Substitutions in a minibinder against a bacterial TetR-family regulator

The target, a TetR-family transcriptional regulator (possibly one domain of it): MSSIARRAGVGLGTLYRHFPTREALLEALLRTSFDELTARATELEDSSSAEDALVAWLRDFVVCAHEYRGAIAAMTTAIADPNSALHASCTTMKAAGTQLLVRAQAKGVARNDIDGTDLFALGAALAWLGDQPSLAPRADHLFSVMTSAILTTRPSSEATPKRATRARR

The starting design, a 64-residue minibinder: MPEIFKEIIPEIRRFLEYIEKEGDGDDEEDKELYEEYKEYLEYIERALDRYEKREKKKKKFKKQ

Predicted starting complex, target first:
């Protein structure tokens, strides 16, 4: 016997020509997603305040991490391989997100004691919550809690020193 | 890469539609391949949707 699916597969020539393996297709999809997140960071820098840019980008990061979680899990080795194009795209995307954080910190609108690694770990944790049926309804609220913890409550135009420097003697 | 994804979407859609229309049996291999390619289509469509939304924003800003 032959399956109906195998007979239908004769029409997938363009797919197989460009992506001979599942890994090739997943790599291309993840690279495209990482590159879009990189481009998104640039767009937000040009059109938004530092705090709005960071929040919007982080939202997009969490959505992407959740939506592509199966592909990310399947491609963990390639993401970690410093010689792969997928690693390069991931690194570039992380650098772009980190730059949004650093800009917000420099303007005094984000806390100074976290870095990009912290940001991505928090985003990944929120993406995980979206996959938990009992916790998924809380994901939007918890995103707000996280961003409130990252952002300061002070307007950026009031860049006053945040520490007392009485230690000078 | 958006052009490549646009080219393969119709192929995957036809593959899935063929199984839906001709797949009257309960062949487990056919079900597994159907779900696998349905997952690929979802990933590809999401990637294109984000790209096209960004391109529409660029066109609106150019009009200003």
């Amino acid at each position: 016997m032959s399956s109906i699916a195998r007979r239908a597969g004769v029409g997938l020539g363009t797919l197989y020509r460009h992506f001979p393996t599942r890994e090739a297709l997943l790599e291309a999809l993840l690279r495209t997603s990482f590159d879009e997140l990189t481009a998104r960071a640039t767009e937000l820098e040009d059109s938004s305040s530092a705090e709005d840019a960071l929040v919007a980008w982080l939202r997009d990061f969490v959505v992407c991490a959740h939506e592509y979680r199966g592909a990310i899990a399947a491609m963990t080795t390639a993401i970690a391989d410093p010689n792969s194009a997928l690693h390069a795209s991931c690194t570039t995307m992380k650098a772009a997100g980190t730059q949004l954080l650093v800009r917000a910190q420099a303007k005094g609108v984000a806390r100074n004691d976290i870095d990009g690694t912290d940001l991505f770990a928090l985003g990944a944790a929120l993406a995980w919550l979206g996959d938990q049926p009992s916790l998924a309804p809380r994901a939007d609220h918890l995103f707000s809690v996280m961003t409130s913890a990252i952002l300061t409550t002070r307007p950026s135009s009031e860049a006053t020193p945040k520490r007392a420097t009485r230690a000078r003697r | 890469m958006p052009e490549i994804f646009k080219e393969i979407i119709p192929e995957i859609r036809r593959f899935l539609e063929y199984i839906e229309k001709e797949g009257d049996g309960d062949d487990e291999e056919d079900k597994e391949l159907y779900e696998e390619y349905k997952e690929y289509l979802e990933y590809i469509e999401r990637a294109l949707d984000r790209y096209e939304k960004r391109e529409k924003k660029k066109k609106k800003f150019k009009k200003q």

The site is mostly helical. The binder's first helix lies along the target's N-terminal region, from Ile4 to Phe19. Its second helix runs from that region past target Arg22, Leu25, Leu26 and Leu29 to target Glu67, Tyr68 and Ala71, and also passes target Arg40 and Glu43.

All structures and binding outcomes here come from computational prediction, and none is an experimental measurement. Each variant is built on and compared with the parent sequence, meaning the best design so far.

1. F15I/D30S/Y43F sharply reduces predicted binding. In the parent, binder Phe15 rests on target Ala5, Ala8, Gly9 and Leu12, and binder Asp30 hydrogen-bonds to target Ser3 and the backbone of Ile4 and Ala5. Binder Tyr43 lies against target Leu26, Leu29, Tyr68 and Ala71, with a hydrogen bond to the Ala71 backbone. The variant has no reliably modelled complex. Lost aromatic surface, a shorter polar side chain or the missing hydroxyl could each matter, but their effects cannot be separated.

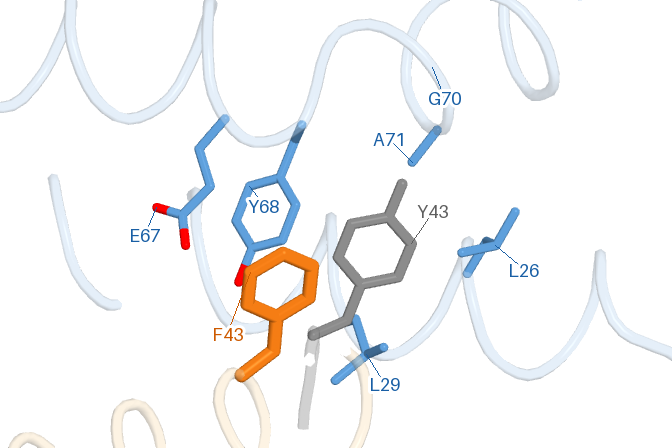
Y43F near target Leu26, Leu29, Tyr68 and Ala71, with the old side chain in gray, the new one in orange and target residues in blue. Dashes in these pictures mark polar contacts in a single prediction; the discussion ignores those that don't recur across predictions.

2. With I19V, predicted binding is unchanged. Isoleucine at this first-helix position touches target Ala5, whereas the smaller valine only grazes target Ile4. Binder Phe15 also loses contact with target Gly9. These small contacts appear dispensable, and the parent stays.

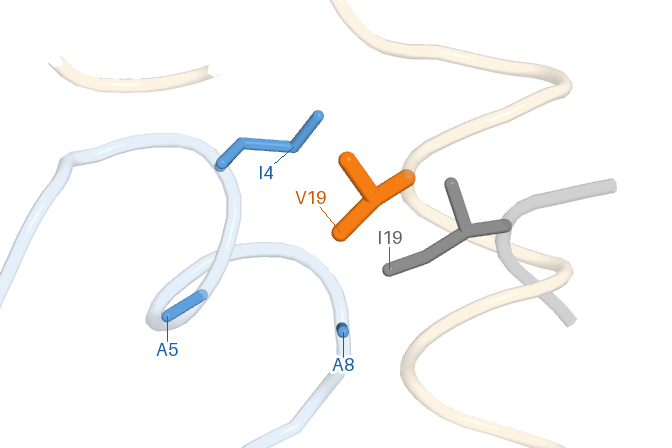
I19V beside target Ile4, Ala5 and Ala8.

3. I12Y causes a large decrease in predicted affinity. Binder Ile12 sits against target Leu15, and tyrosine keeps that contact while reaching target Leu12 as well. Binder Glu7 gains polar contacts with target Arg17 and His18, but binder Tyr18 leaves target Ile4 and Ala8, and binder Phe15 leaves target Gly9. The bulky ring may shift the first helix out of its fit, at a cost the new contacts do not repay.

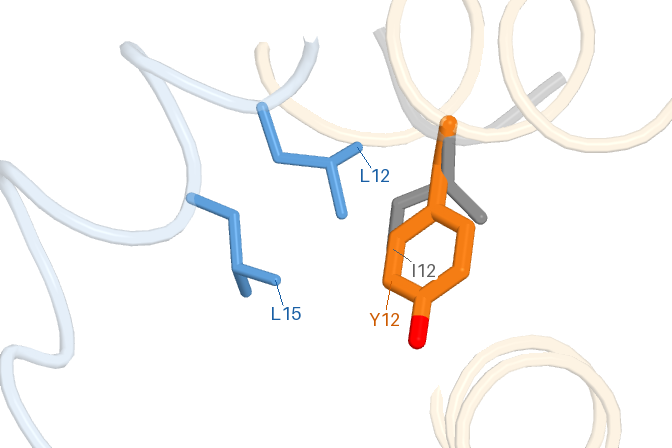
I12Y with target Leu12 and Leu15.

4. For I4F/E11L/D30T, predicted binding is greatly reduced, and the binder cannot be placed with confidence. Binder Ile4 normally contacts target His18 and Phe19, while binder Glu11 hydrogen-bonds to the backbone of target Thr14 and Leu15 and to the Thr14 side chain. Leucine cannot make those bonds, phenylalanine needs more room, and threonine removes the charge at binder position 30. No single substitution can be blamed.

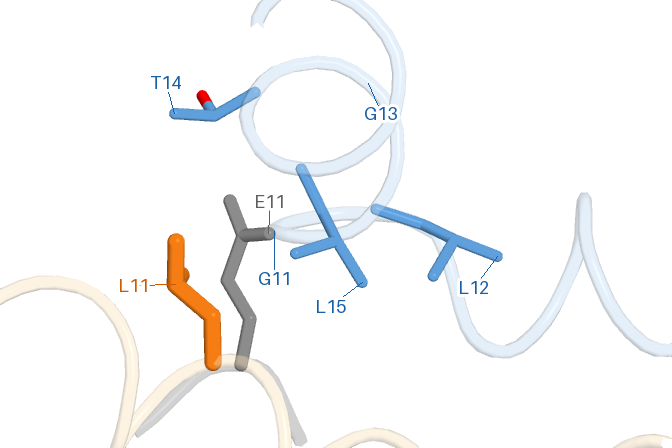
E11L against the target stretch from Gly11 to Leu15.

5. K58R leaves predicted affinity about where it was. Binder Lys58, late in the second helix, only brushes target Glu43, and arginine finds no lasting partner. A salt bridge appears between binder Arg46 and target Glu67 without evident benefit. Exchanging positive side chains at the edge of the site seems to matter little.

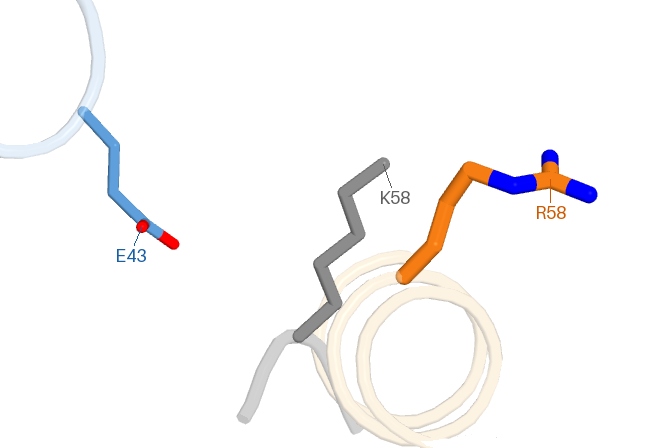
K58R near target Glu43.

6. Predicted affinity decreases steeply with E11R/F15Y/Y51S, which yields no dependable binding geometry. Arginine reverses the charge of binder Glu11 beside the target backbone. Tyrosine adds a hydroxyl to binder Phe15, whose surroundings are largely nonpolar, and serine removes a ring that only skims target Glu36. The first two look more disruptive, although this variant cannot establish that.

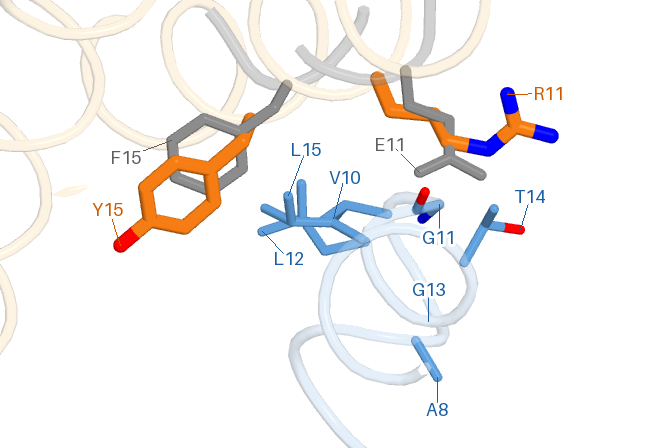
E11R and F15Y with target Ala8, Leu12, Thr14 and Leu15.

7. E11P makes no appreciable difference to predicted binding. Proline retains contact with target Thr14 but gives up the glutamate's hydrogen bonds and its contact with target Leu12. Meanwhile, binder Glu7 gains a hydrogen bond and packing with target His18, which may compensate. The bonds from Glu11 are therefore not indispensable in the model, though the parent sequence keeps them.

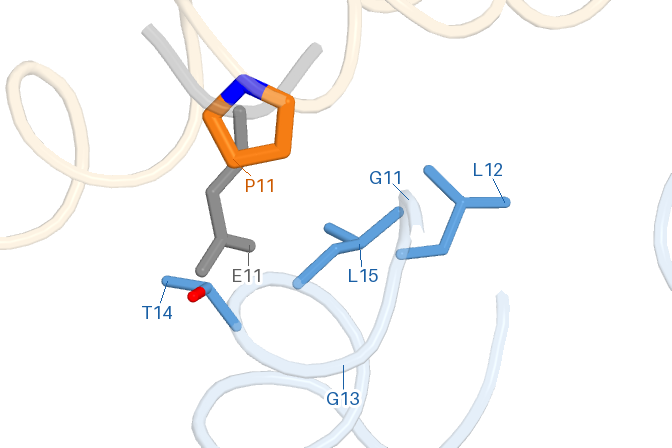
E11P beside target Leu12, Thr14 and Leu15.

8. E11V strongly decreases predicted affinity. Valine touches target Leu12 and Thr14 without hydrogen bonding, and binder Ile8 loses contact with target Thr14. Missing hydrogen bonds cannot be the whole explanation, because proline lacks them too, and the bond from binder Glu7 to target His18 appears in both variants. Valine's branched shape may fit poorly here, but the contacts do not fully explain the difference.

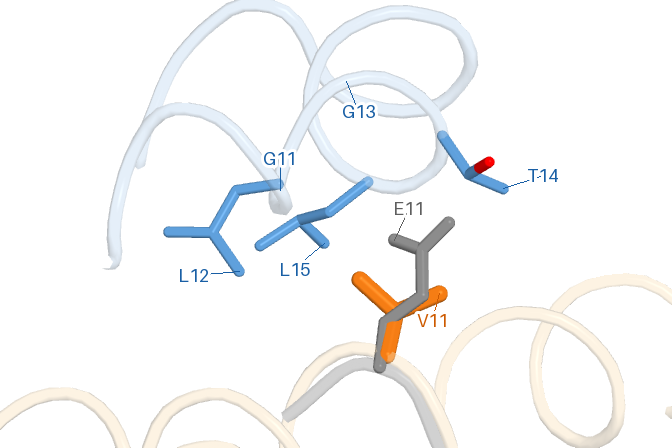
E11V beside target Leu12, Thr14 and Leu15.

9. Predicted binding holds steady with D30Y. The aspartate, early in the second helix, hydrogen-bonds to target Ser3 and the backbone of Ile4 and Ala5. Tyrosine replaces these bonds with packing on target Ile4, which binder Glu29 now touches too. Nonpolar contact apparently can stand in for the polar network, but offers no advantage that would change the parent.

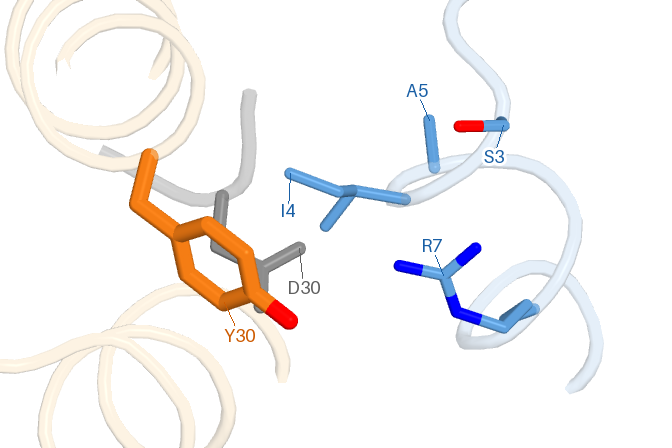
D30Y with target Ser3, Ile4 and Ala5.

10. E11K brings a large reduction in predicted binding, with no trustworthy model of the complex. The glutamate it replaces faces backbone NH groups near the start of a target helix, a setting that generally suits negative charge. Lysine cannot accept their hydrogen bonds and brings the opposite charge. This plausibly explains why it fares worse than compact, neutral proline, and it may apply to the arginine in variant 6.

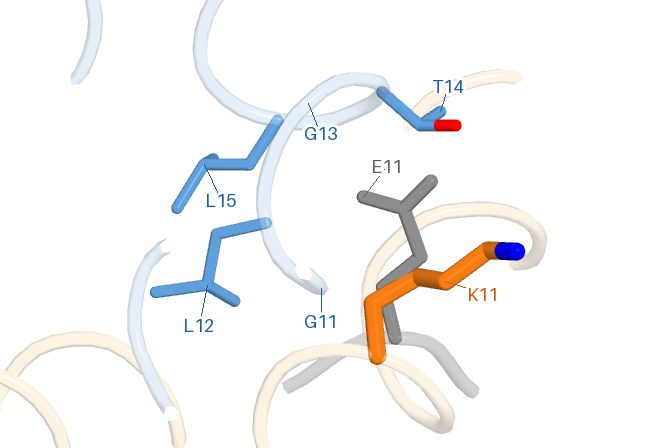
E11K facing target residues Gly11 to Leu15.

11. F5Y/D30N/E39D has essentially no effect on predicted affinity. Binder Tyr5 keeps the phenylalanine's contacts with target Phe19 and Leu29 but not Thr32. Binder Asn30 hydrogen-bonds to target Ser2 in place of the aspartate's partners, and binder Asp39 loses the glutamate's faint contact with target Arg22. These conservative substitutions are tolerated as a group, but are not carried forward.

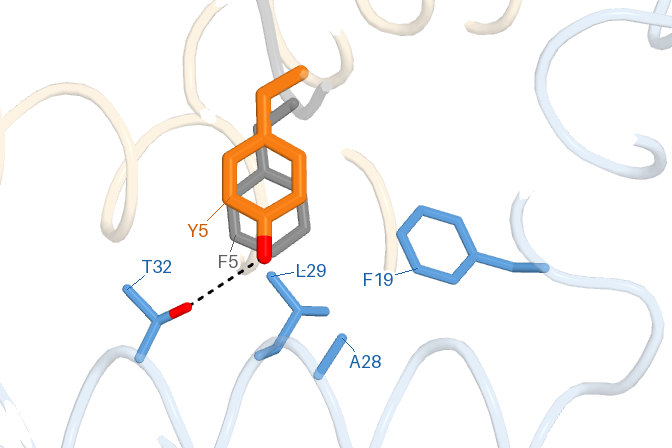
F5Y among target Phe19, Ala28, Leu29 and Thr32.

12. With R46I, predicted affinity increases. Binder Arg46, in the second helix, lies against target Glu67 and hydrogen-bonds to its backbone. Isoleucine gives up that bond, keeps the packing and adds contact with target Tyr68. A compact hydrophobic side chain against the aromatic ring seems to be worth more than a flexible, charged one beside the glutamate. This variant becomes the parent sequence.

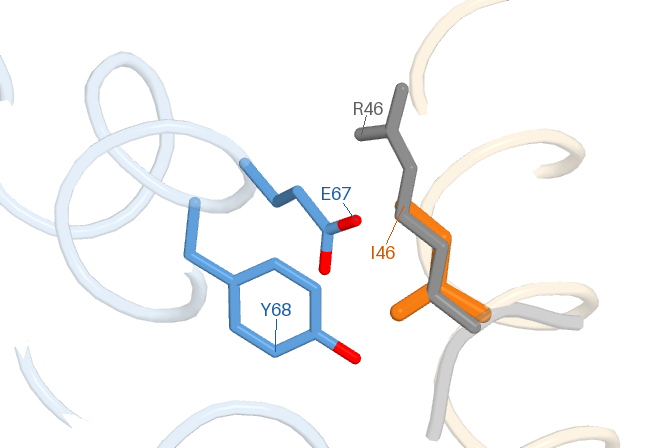
R46I against target Glu67 and Tyr68.

13. I19V/Y40D/K57R improves predicted binding. Binder Asp40 replaces the tyrosine's hydrogen bond to target Arg22 with a salt bridge, keeping contact with target Leu25 but losing Leu26. Binder Val19 settles against target Ile4, which isoleucine only grazed. Binder Arg57, like the lysine, pairs with target Glu43 while lying near the positive target Arg40. Elsewhere, binder Glu36 meets target Arg22 and binder Ile44 meets target Leu25. The new charge pair is a plausible cause, especially as I19V was neutral earlier, but Y40D is never tested alone. All three substitutions enter the parent sequence.

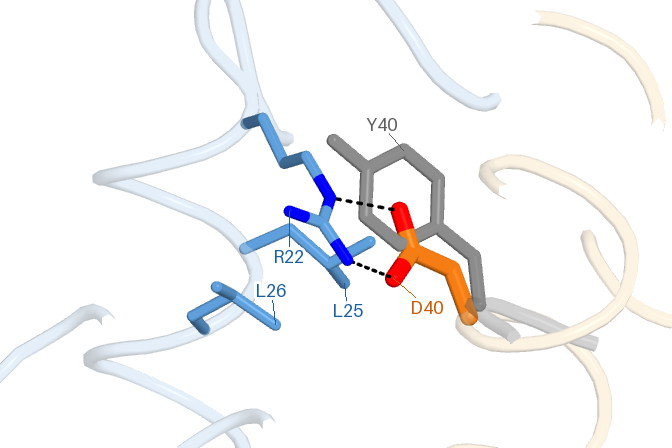
Y40D with target Arg22, Leu25 and Leu26.

14. After E22D, predicted binding is unchanged. Binder Glu22, late in the first helix, has no persistent partner in the current parent. The shorter aspartate forms a salt bridge with target Arg7, as does binder Asp24. These pairs may be too exposed to water to contribute much, and the substitution is not kept.

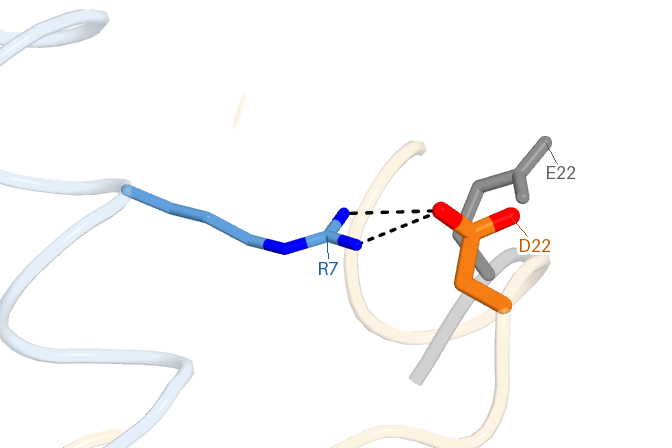
E22D near target Arg7.

15. E42R neither increases nor decreases predicted affinity noticeably. Binder Glu42 makes no regular contact from its place in the second helix, whereas arginine reaches the backbone of target Glu67 with a hydrogen bond. Binder Glu29 gains a salt bridge to target Arg6, while binder Asp30 loses its bond to target Ser2. The gains and losses may simply cancel, and the parent stands.

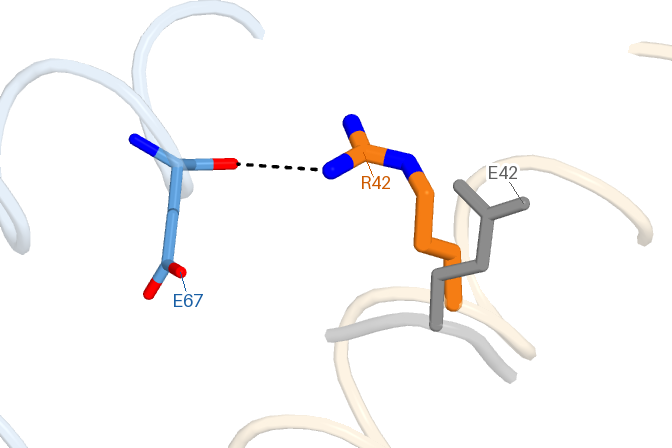
E42R near target Glu67.

16. Predicted affinity stays level with M1Q. The binder's N-terminal methionine only lightly touches target Phe19 and Ala28, and the more polar glutamine makes no sustained contact. This loop residue probably contributes little, so Met1 remains.

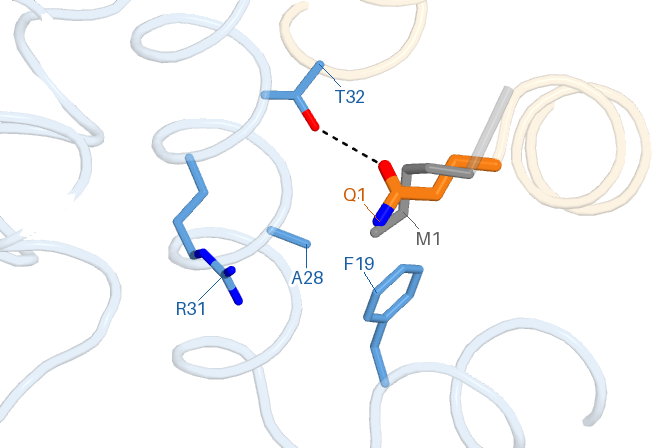
M1Q near target Phe19, Ala28, Arg31 and Thr32.

17. R57N leaves predicted binding much the same. Asparagine loses the salt bridge from binder Arg57 to target Glu43, but also removes the positive charge near target Arg40. Attraction and repulsion may roughly balance here. The result suggests that the gain in variant 13 does not depend on this arginine, which nevertheless stays in the parent.

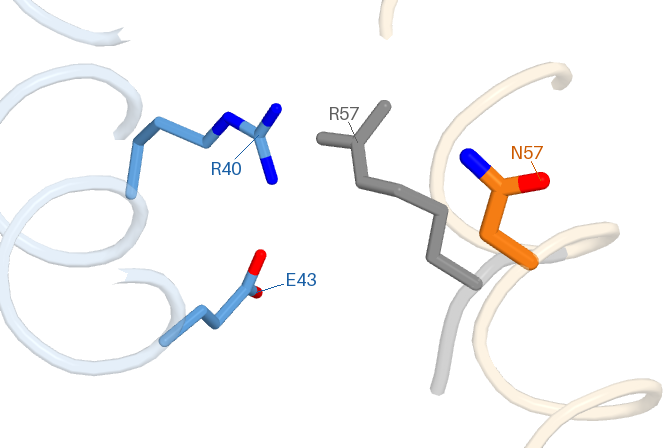
R57N with target Arg40 and Glu43.

18. For E29N/K58Y/F61Y, predicted binding is again unchanged. Binder Asn29 loses the glutamate's contact with target Ser2, and binder positions 58 and 61 have no stable target contact before or after. A salt bridge from binder Arg54 to target Glu36 also disappears without evident cost. All three positions seem peripheral, and the substitutions are not adopted.

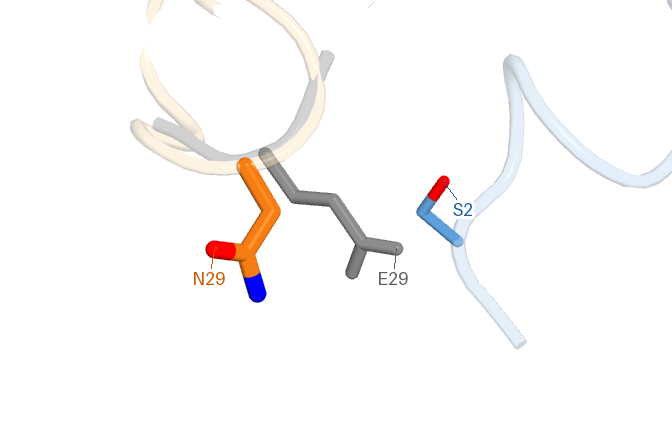
E29N beside target Ser2.

The best design overall is variant 13, which carries I19V/Y40D/R46I/K57R relative to the start. Its predicted binding is improved, and its interface is modelled with confidence.

Its sequence is: MPEIFKEIIPEIRRFLEYVEKEGDGDDEEDKELYEEYKEDLEYIEIALDRYEKREKRKKKFKKQ

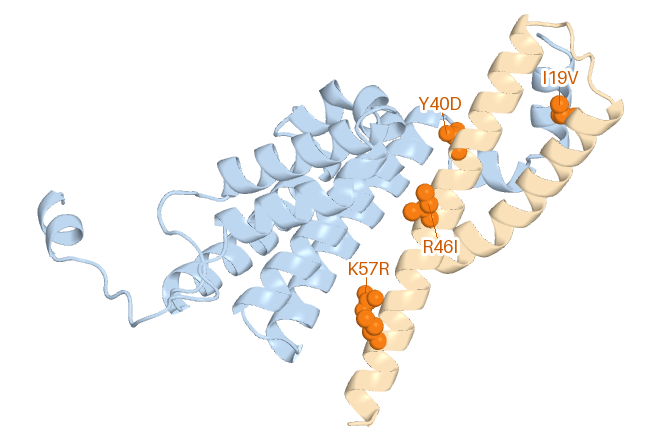
The whole final complex, with the target in pale blue, the binder in pale orange and the side chains that differ from the start as orange spheres.

The predictions favor a first helix that fits closely against the target's N-terminal region. Binder Ile4, Phe5, Ile8, Ile12 and Phe15 supply hydrophobic contact around target Leu12, Leu15 and Phe19. Isoleucine is strongly preferred to tyrosine at binder position 12. At position 11, glutamate suits the backbone around target Thr14 and proline is tolerated, while valine and lysine are best avoided. Phe15 is prudent to keep, although it is replaced only in combination with other substitutions.

On the second helix, the predictions favor hydrophobic isoleucine over arginine at binder position 46, against target Tyr68. Binder Tyr43 also packs there and hydrogen-bonds to the backbone of target Ala71, though its own contribution is not isolated. Acidic side chains appear to suit target Arg22, which pairs with binder Glu36, Glu39 and Asp40 in the final model. Binder positions 1, 19, 22, 30, 42, 57 and 58 tolerate the single substitutions tried, and extra polar contacts at the edges bring no predicted gain. What this target appears to want is closely fitting nonpolar side chains along both helices, with negative charge facing its Arg22.